# A nanobody against a bacterial toxin-antitoxin repressor

The surface this nanobody covers is built from helices and neighbouring strands near the start of the target chain, and it mixes hydrophobic side chains with charged and polar ones. The target is a bacterial protein, the cytotoxic translational repressor of a toxin-antitoxin stability system. All structures and binding effects described here are computed, and it would take experiments to confirm them.

Target sequence: MKVQTTGPFDKDYQSLPETVQAQAEKQLTTLLENPHHPSLRIKKIKGHPYVWEGRITKSYRFTFQIVGEVYLLRRIGTHDILKTP

Starting nanobody: EVQLQASGGGLVQAGGSLRLSCAASGSLADYVYMAWYRQSPGKERELVAKSLFRVPKYADSVKGRFTISNDAAKNTVDLQMNSLKPEDTAVYYCNANRGFSPAYSSPEDNVWGQGTQVTVSS

The predicted pose of the binder on its target:
């Protein structure tokens, strides 16, 4: 599996606190190594077919699509991103 | 397959500046991780600067002196090195990766350039 990002994801990531950026690196690495790892808490988002949610920290989430062999990263931030995933 | 070629090394006096450039043979759009490493004789290769999701991070020894940047028009990843010290003497290598580090990659996802020598005289 490979990774691509969207414009919104890039902007979201740049605005994160440094500690959250470090944890995001760890969790996104885990997504590539073992997408079933329980710390990721991967689930589908209601009302948004083909979009998945994963966990960064207690308060921070990310959203992505799976397109072929690619995780397309869409958003990262507090749970508010789930309104526009 | 993307190939990387590092250039811009040379001999410079302490306090001077150099700009290293890493040219890619193809698009770097899918490479979320781009980095510069260096290796001095008898030492392990060490990370100097990385850009992950367009956010730069630097080794403590180079913070404030070095800047990593991406030039999409030239399809390069550059390292601007200012206030150079003799301790910066090393072979510098560029790296691009579709994952988040060289440690997680198949060869097709992880690309290294050949090194360029930087020598800083006192």
């Amino acid at each position: 599996m490979k990774v691509q990002t969207t414009g919104p994801f890039d902007k979201d990531y740049q605005s994160l606190p440094e500690t959250v950026q470090a944890q995001a690196e760890k969790q996104l690495t885990t997504l590539l190594e073992n997408p079933h790892h329980p710390s990721l808490r991967i689930k589908k988002i209601k009302g948004h077919p083909y979009v998945w949610e994963g966990r960064i920290t207690k308060s921070y989430r990310f959203t992505f699509q799976i397109v072929g062999e690619v995780y397309l990263l869409r958003r990262i931030g507090t749970h508010d991103i789930l309104k526009t995933p | 397959e993307v190939q990387l070629q590092a250039s811009g090394g040379g001999l410079v006096q302490a306090g001077g500046s150099l700009r290293l450039s890493c040219a890619a043979s193809g698009s770097l759009a899918d490479y979320v991780y781009m980095a510069w490493y260096r290796q001095s004789p008898g030492k392990e290769r060490e990370l100097v600067a990385k850009s992950l999701f367009r956010v730069p991070k630097y080794a403590d020894s180079v913070k404030g002196r070095f800047t990593i940047s991406n030039d999409a028009a030239k399809n390069t990843v550059d390292l601007q090195m200012n206030s150079l010290k003799p301790e910066d003497t090393a072979v510098y290598y560029c790296n691009a990766n579709r994952g988040f580090s060289p440690a997680y990659s198949s060869p097709e996802d992880n690309v290294w350039g050949q090194g360029t020598q930087v020598t800083v005289s006192s």

Residues are numbered sequentially along each chain, without an antibody numbering scheme. Each mutant makes one change to the running best, which at first is the starting nanobody, and is compared with it.

## CDR2 and the target's helices

What happens when L52F puts an aromatic ring in place of a CDR2 leucine? Predicted affinity falls sharply. The binder's Leu52 rests against Glu25 in a target helix, whereas the Phe52 mutant yields no reliable model of the complex. A ring may be too bulky or rigid for this spot, though there are no new contacts to check that against. The starting nanobody remains the running best.

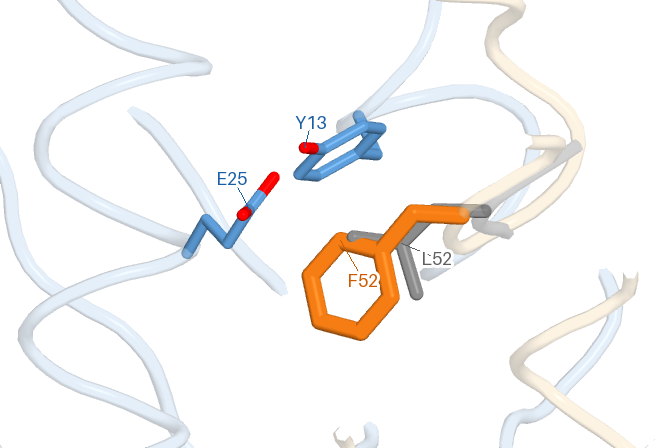
The L52F change near Tyr13 and Glu25, with the old side chain in gray, the new one in orange and the target's residues in blue. These views use one predicted model apiece and draw its polar contacts as dashes; the text counts only contacts that most of the models share.

How does R54Y, a little further along CDR2, affect the complex? It is predicted to destabilize it. The binder's Arg54 forms a salt bridge with the target's helical Asp10, and the tyrosine mutant cannot be placed on the target with confidence. Tyrosine is neutral, so losing the charge pair is a plausible cause. Arginine stays.

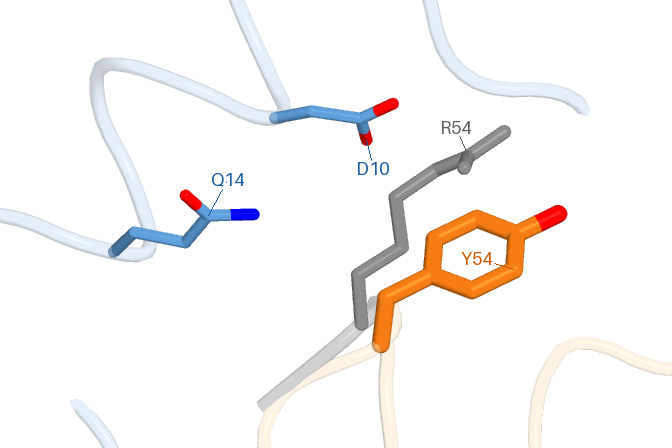
The R54Y change, shown with target residues Asp10 and Gln14.

## The target's first strand and the nearby hydrophobic patch

What does R98F, in CDR3, do to predicted binding? It improves it. The binder's Arg98 lies against the target's Lys2, bringing like charges close together. Phe98 keeps that contact without the charge, and the binder's Val32 gains a contact with the target's Val3. The likely benefit is that repulsion disappears while a broad nonpolar face remains beside the lysine's hydrocarbon stem. R98F is carried forward as the running best.

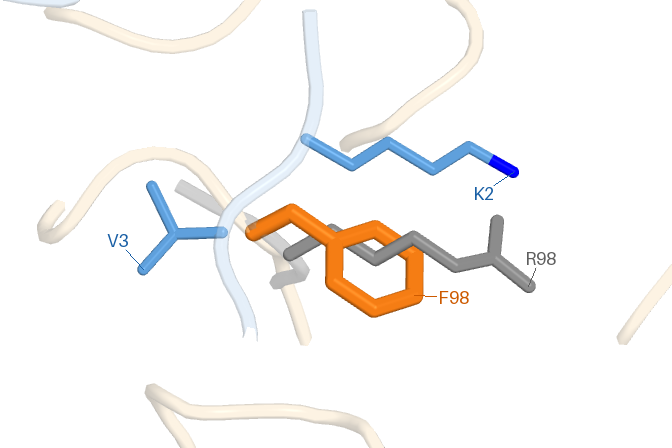
The R98F change beside target residues Lys2 and Val3.

How does the nanobody fare with F53A in CDR2? The modelled interface deteriorates severely. The binder's Phe53 sits among the target's Thr5, Phe9, Tyr13, Leu28 and Leu73, a largely hydrophobic patch where strands and helices meet. Ala53 reaches only Tyr13. The binder's Phe100 also shifts, trading the target's Thr29 and Leu32 for Glu25 and Leu73. The ring at 53 appears to be an anchor that a methyl group cannot replace, and it is retained.

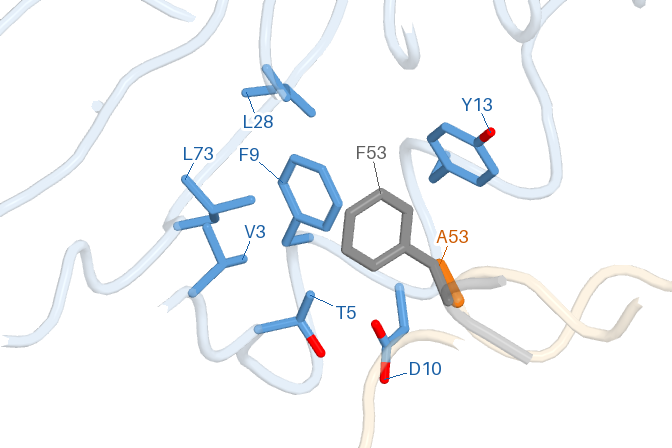
The F53A change among target residues Val3, Thr5, Phe9, Asp10, Tyr13, Leu28 and Leu73.

## CDR3 and the target around Leu32 and Lys2

Where does Y104W, which enlarges a CDR3 ring, leave predicted affinity? Far below that of the running best. The binder's Tyr104 lies against the target's Thr29 and Glu33, and Trp104 keeps these contacts while adding Leu32. The contacts alone do not explain the loss. The larger ring may fit awkwardly at this partly polar site, and the change is dropped.

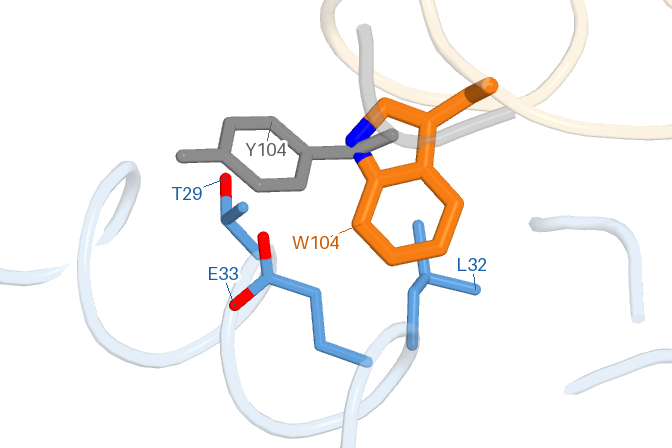
The Y104W change near target residues Thr29, Leu32 and Glu33, with the old binder laid onto the new pose.

What follows when G99L gives a CDR3 glycine a side chain? Predicted binding is reduced. The binder's Gly99 only grazes the target's Leu32, while Leu99 makes a real hydrophobic contact with it. That looks attractive, so the cost probably lies elsewhere: glycine allows backbone shapes that other residues adopt poorly, and the loop may need one of them. Glycine is kept.

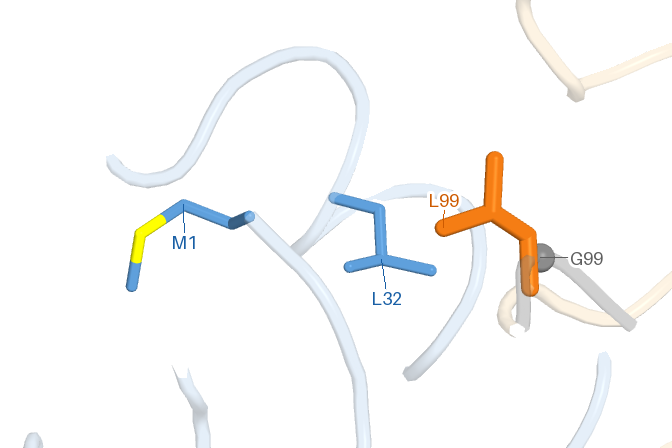
The G99L change, shown with target residues Met1 and Leu32.

What is the effect of F98V, which puts a smaller nonpolar residue at this CDR3 position? The modelled interface deteriorates. The binder's Phe98 lies firmly against the target's Lys2, but Val98 merely brushes Lys2, Val3 and Leu32. Both side chains are neutral, which suggests that avoiding a positive charge is only part of what this position needs, and that reach and surface area matter too. Phe98 stays in the running best.

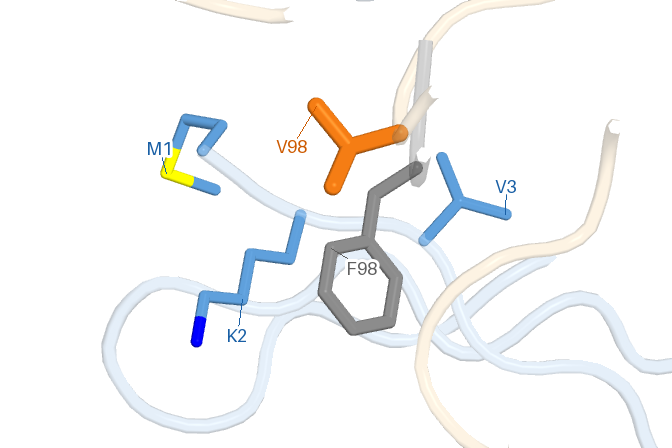
The F98V change near target residues Met1, Lys2 and Val3.

## CDR2 and CDR3 across the helical face

How does the complex respond to K57L in CDR2? The change is predicted to destabilize it greatly. In the running best, the binder's Lys57 donates a hydrogen bond to the target's Gln21, and in the starting model it also pairs with Glu18. The leucine mutant has no dependable pose. Leucine offers neither a charge nor a hydrogen-bond donor, so it is probably a poor match for this polar stretch of helix. Lysine is retained.

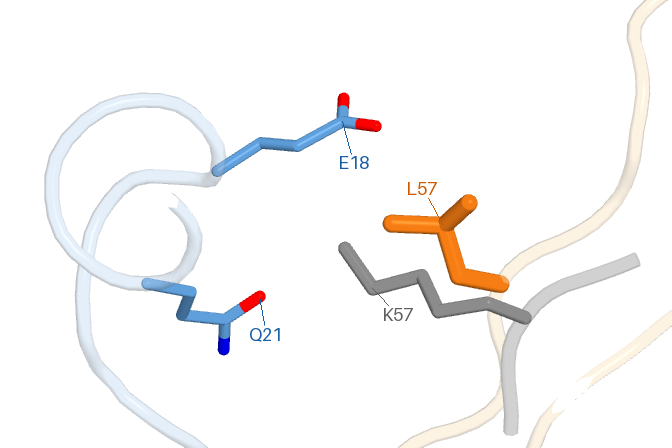
The K57L change, shown with target residues Glu18 and Gln21.

What comes of G99P in CDR3? Predicted affinity falls steeply. The light touch of the binder's Gly99 on the target's Leu32 gives way to a complex that cannot be modelled with confidence. Proline restricts the backbone and removes its amide hydrogen. Together with the leucine mutant, this suggests that the loop relies on glycine's freedom or small size, and Gly99 stays.

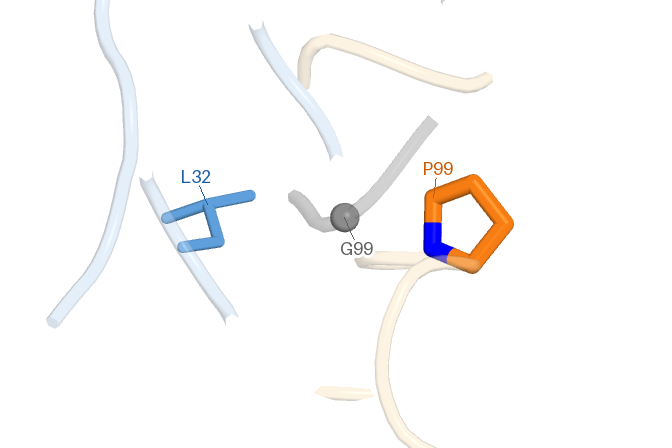
The G99P change beside target residue Leu32.

What does L52F do now that the nanobody carries R98F? Predicted binding is again greatly reduced. The binder's Leu52 still leans on the target's Glu25, and phenylalanine again leaves no trustworthy pose. Seeing the same result in both backgrounds supports the inference that this position accommodates a ring poorly. The running best keeps leucine.

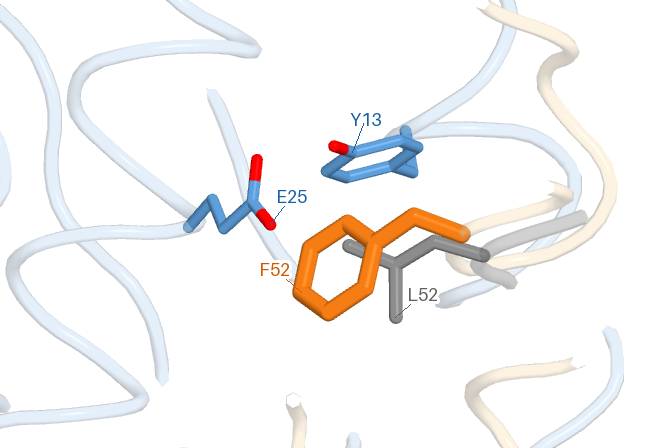
The L52F change in the R98F background, near target residues Tyr13 and Glu25.

What happens when F53G removes this CDR2 side chain altogether? The modelled interface deteriorates drastically. The binder's Phe53 spans the target's patch from Thr5 and Leu73 in the strands to Phe9, Tyr13 and Leu28 in the helices, and with glycine no convincing bound arrangement emerges. As with alanine, the likely problem is that the patch is left unfilled, and extra backbone flexibility may add to it. The change is discarded.

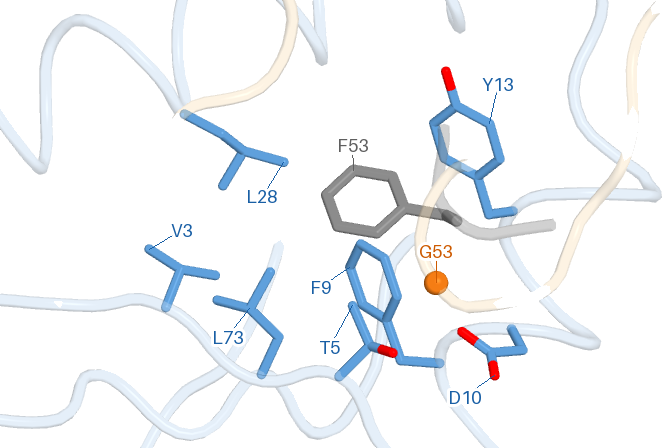
The F53G change among target residues Val3, Thr5, Phe9, Asp10, Tyr13, Leu28 and Leu73.

How does Y104K, which brings a positive charge into CDR3, compare with the running best? Predicted binding is essentially unchanged. Like the tyrosine, the binder's Lys104 touches the target's Thr29, and it turns the contact with Glu33 into a salt bridge. The charge pair may simply offset the loss of the ring, since exposed salt bridges compete with water. The site seems to accept a flexible polar side chain more readily than bulky tryptophan. With no clear gain, Tyr104 stays.

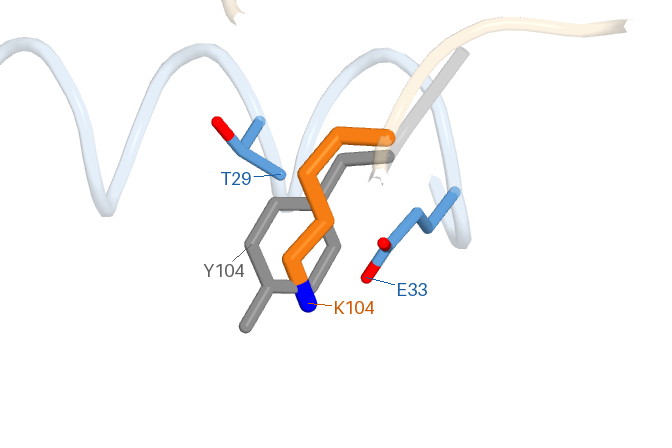
The Y104K change beside target residues Thr29 and Glu33.

What does F100V, a swap from aromatic to branched in CDR3, mean for the complex? It is predicted to stabilize it greatly. The binder's Phe100 touches the target's Val3, Leu28, Thr29 and Leu32, while Val100 keeps only Leu28 and Thr29. Elsewhere, the binder's Phe53 now reaches Val3, and its Tyr104 leaves Thr29 and forms a hydrogen bond to the backbone of the target's Met1. One reading is that the large ring crowds the interface and valine lets its neighbours settle more favorably. This mutant, carrying R98F+F100V, becomes the running best.

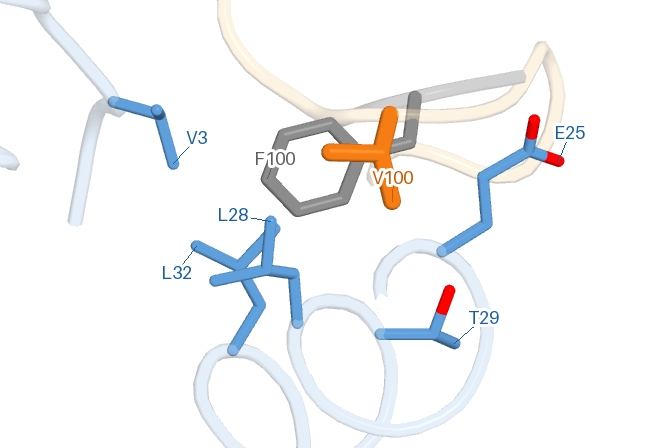
The F100V change among target residues Val3, Glu25, Leu28, Thr29 and Leu32.

## CDR1 and CDR2 along the target's first strand

What is the result of D30Y in CDR1? Predicted affinity falls. The binder's Asp30 makes a backbone hydrogen bond with the target's Gln4, whereas Tyr30 only skims Val3 and Gln4. Farther away, the binder's Tyr104 loses its bond to Met1 and settles against Thr29 and Glu33, and its Asp109 gains a contact with Lys2. The bulky ring may disturb how the nanobody sits while adding little contact of its own. Aspartate is kept.

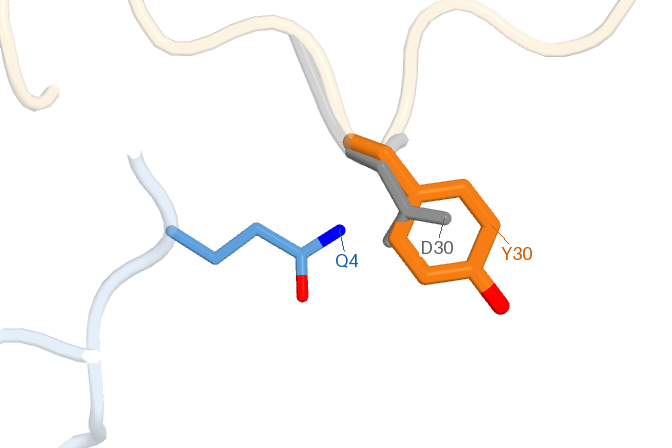
The D30Y change beside target residue Gln4.

How does F53A play out with Val100 in place? Predicted binding is once more severely reduced. The binder's Phe53 now touches the target's Val3 as well as Thr5, Phe9, Tyr13, Leu28 and Leu73, and Ala53 again retains only Tyr13. New contacts from the binder's Val32 to the target's Gln4 and Thr5 evidently do not compensate. The ring appears to matter with either residue at position 100, and it stays.

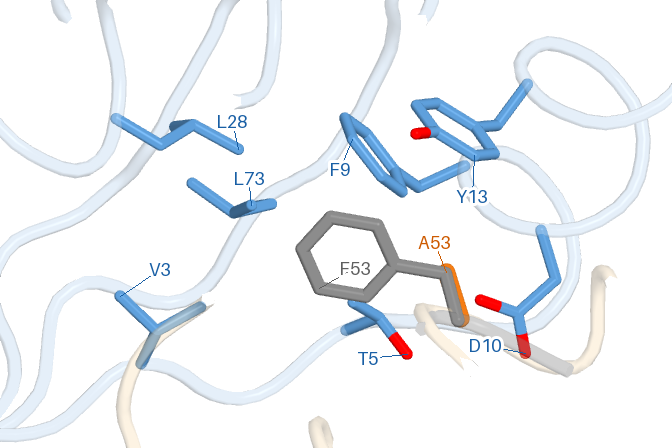
The F53A change in the R98F+F100V background, among target residues Val3, Thr5, Phe9, Asp10, Tyr13, Leu28 and Leu73.

What does D30V, a small nonpolar replacement in CDR1, do? It leaves predicted binding about the same. The backbone hydrogen bond from the binder's Asp30 to the target's Gln4 is lost, and Val30 makes only glancing contact there. The binder's Arg54 regains its salt bridge with the target's Asp10, which may offset this. Since valine and tyrosine both lose the bond, that loss alone is unlikely to explain the tyrosine result, and size may matter more. The change is not carried forward.

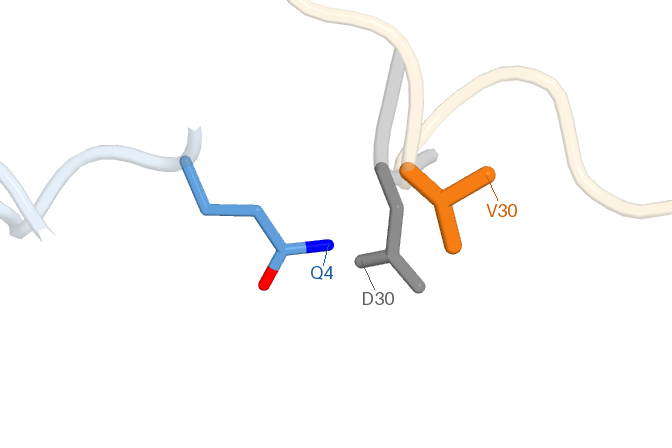
The D30V change beside target residue Gln4.

## The interface as a whole

The overall best design is R98F+F100V. Its predicted binding is greatly improved over the start, and its interface is modelled with confidence.

Final nanobody: EVQLQASGGGLVQAGGSLRLSCAASGSLADYVYMAWYRQSPGKERELVAKSLFRVPKYADSVKGRFTISNDAAKNTVDLQMNSLKPEDTAVYYCNANFGVSPAYSSPEDNVWGQGTQVTVSS

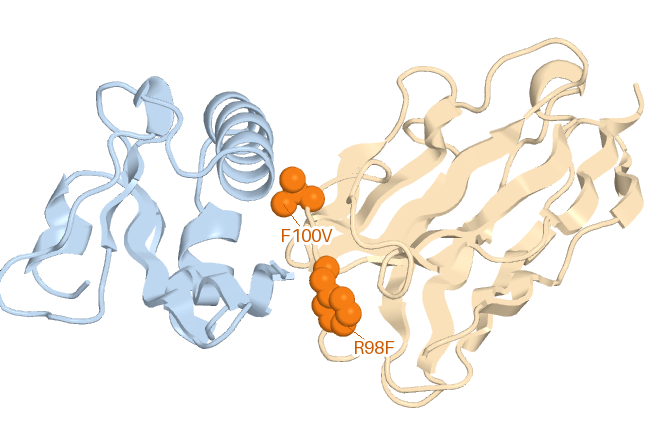
The whole final complex, with the target in pale blue, the binder in pale orange and the side chains that differ from the start as orange spheres.

The predictions favor a binder anchored by a large hydrophobic ring, Phe53, in the patch formed by the target's Val3, Thr5, Phe9, Tyr13, Leu28 and Leu73. Nearby they favor a compact valine at binder position 100, against Leu28 and Thr29, with glycine just before it. Beside the target's Lys2 they favor a broad neutral side chain, Phe98, whose backbone also forms a hydrogen bond with that of Val3 in the final model.

Around this core, the modelled interface uses polar partners: the binder's Lys57 for Gln21, Lys50 for Glu25, Asp109 for Lys2 and, in some models, Arg54 for Asp10. The roles of Lys50 and Asp109 are not tested by any mutant. Binder position 104 tolerates tyrosine or lysine, and position 30 aspartate or valine.

The predictions argue against shrinking the anchor at 53, placing arginine beside the target's Lys2, replacing Gly99 with leucine or proline, or giving up the positive side chains at 54 and 57. They also disfavor oversized rings, namely phenylalanine at 52 or 100, tryptophan at 104 and tyrosine at 30, even where the larger side chain touches more of the target.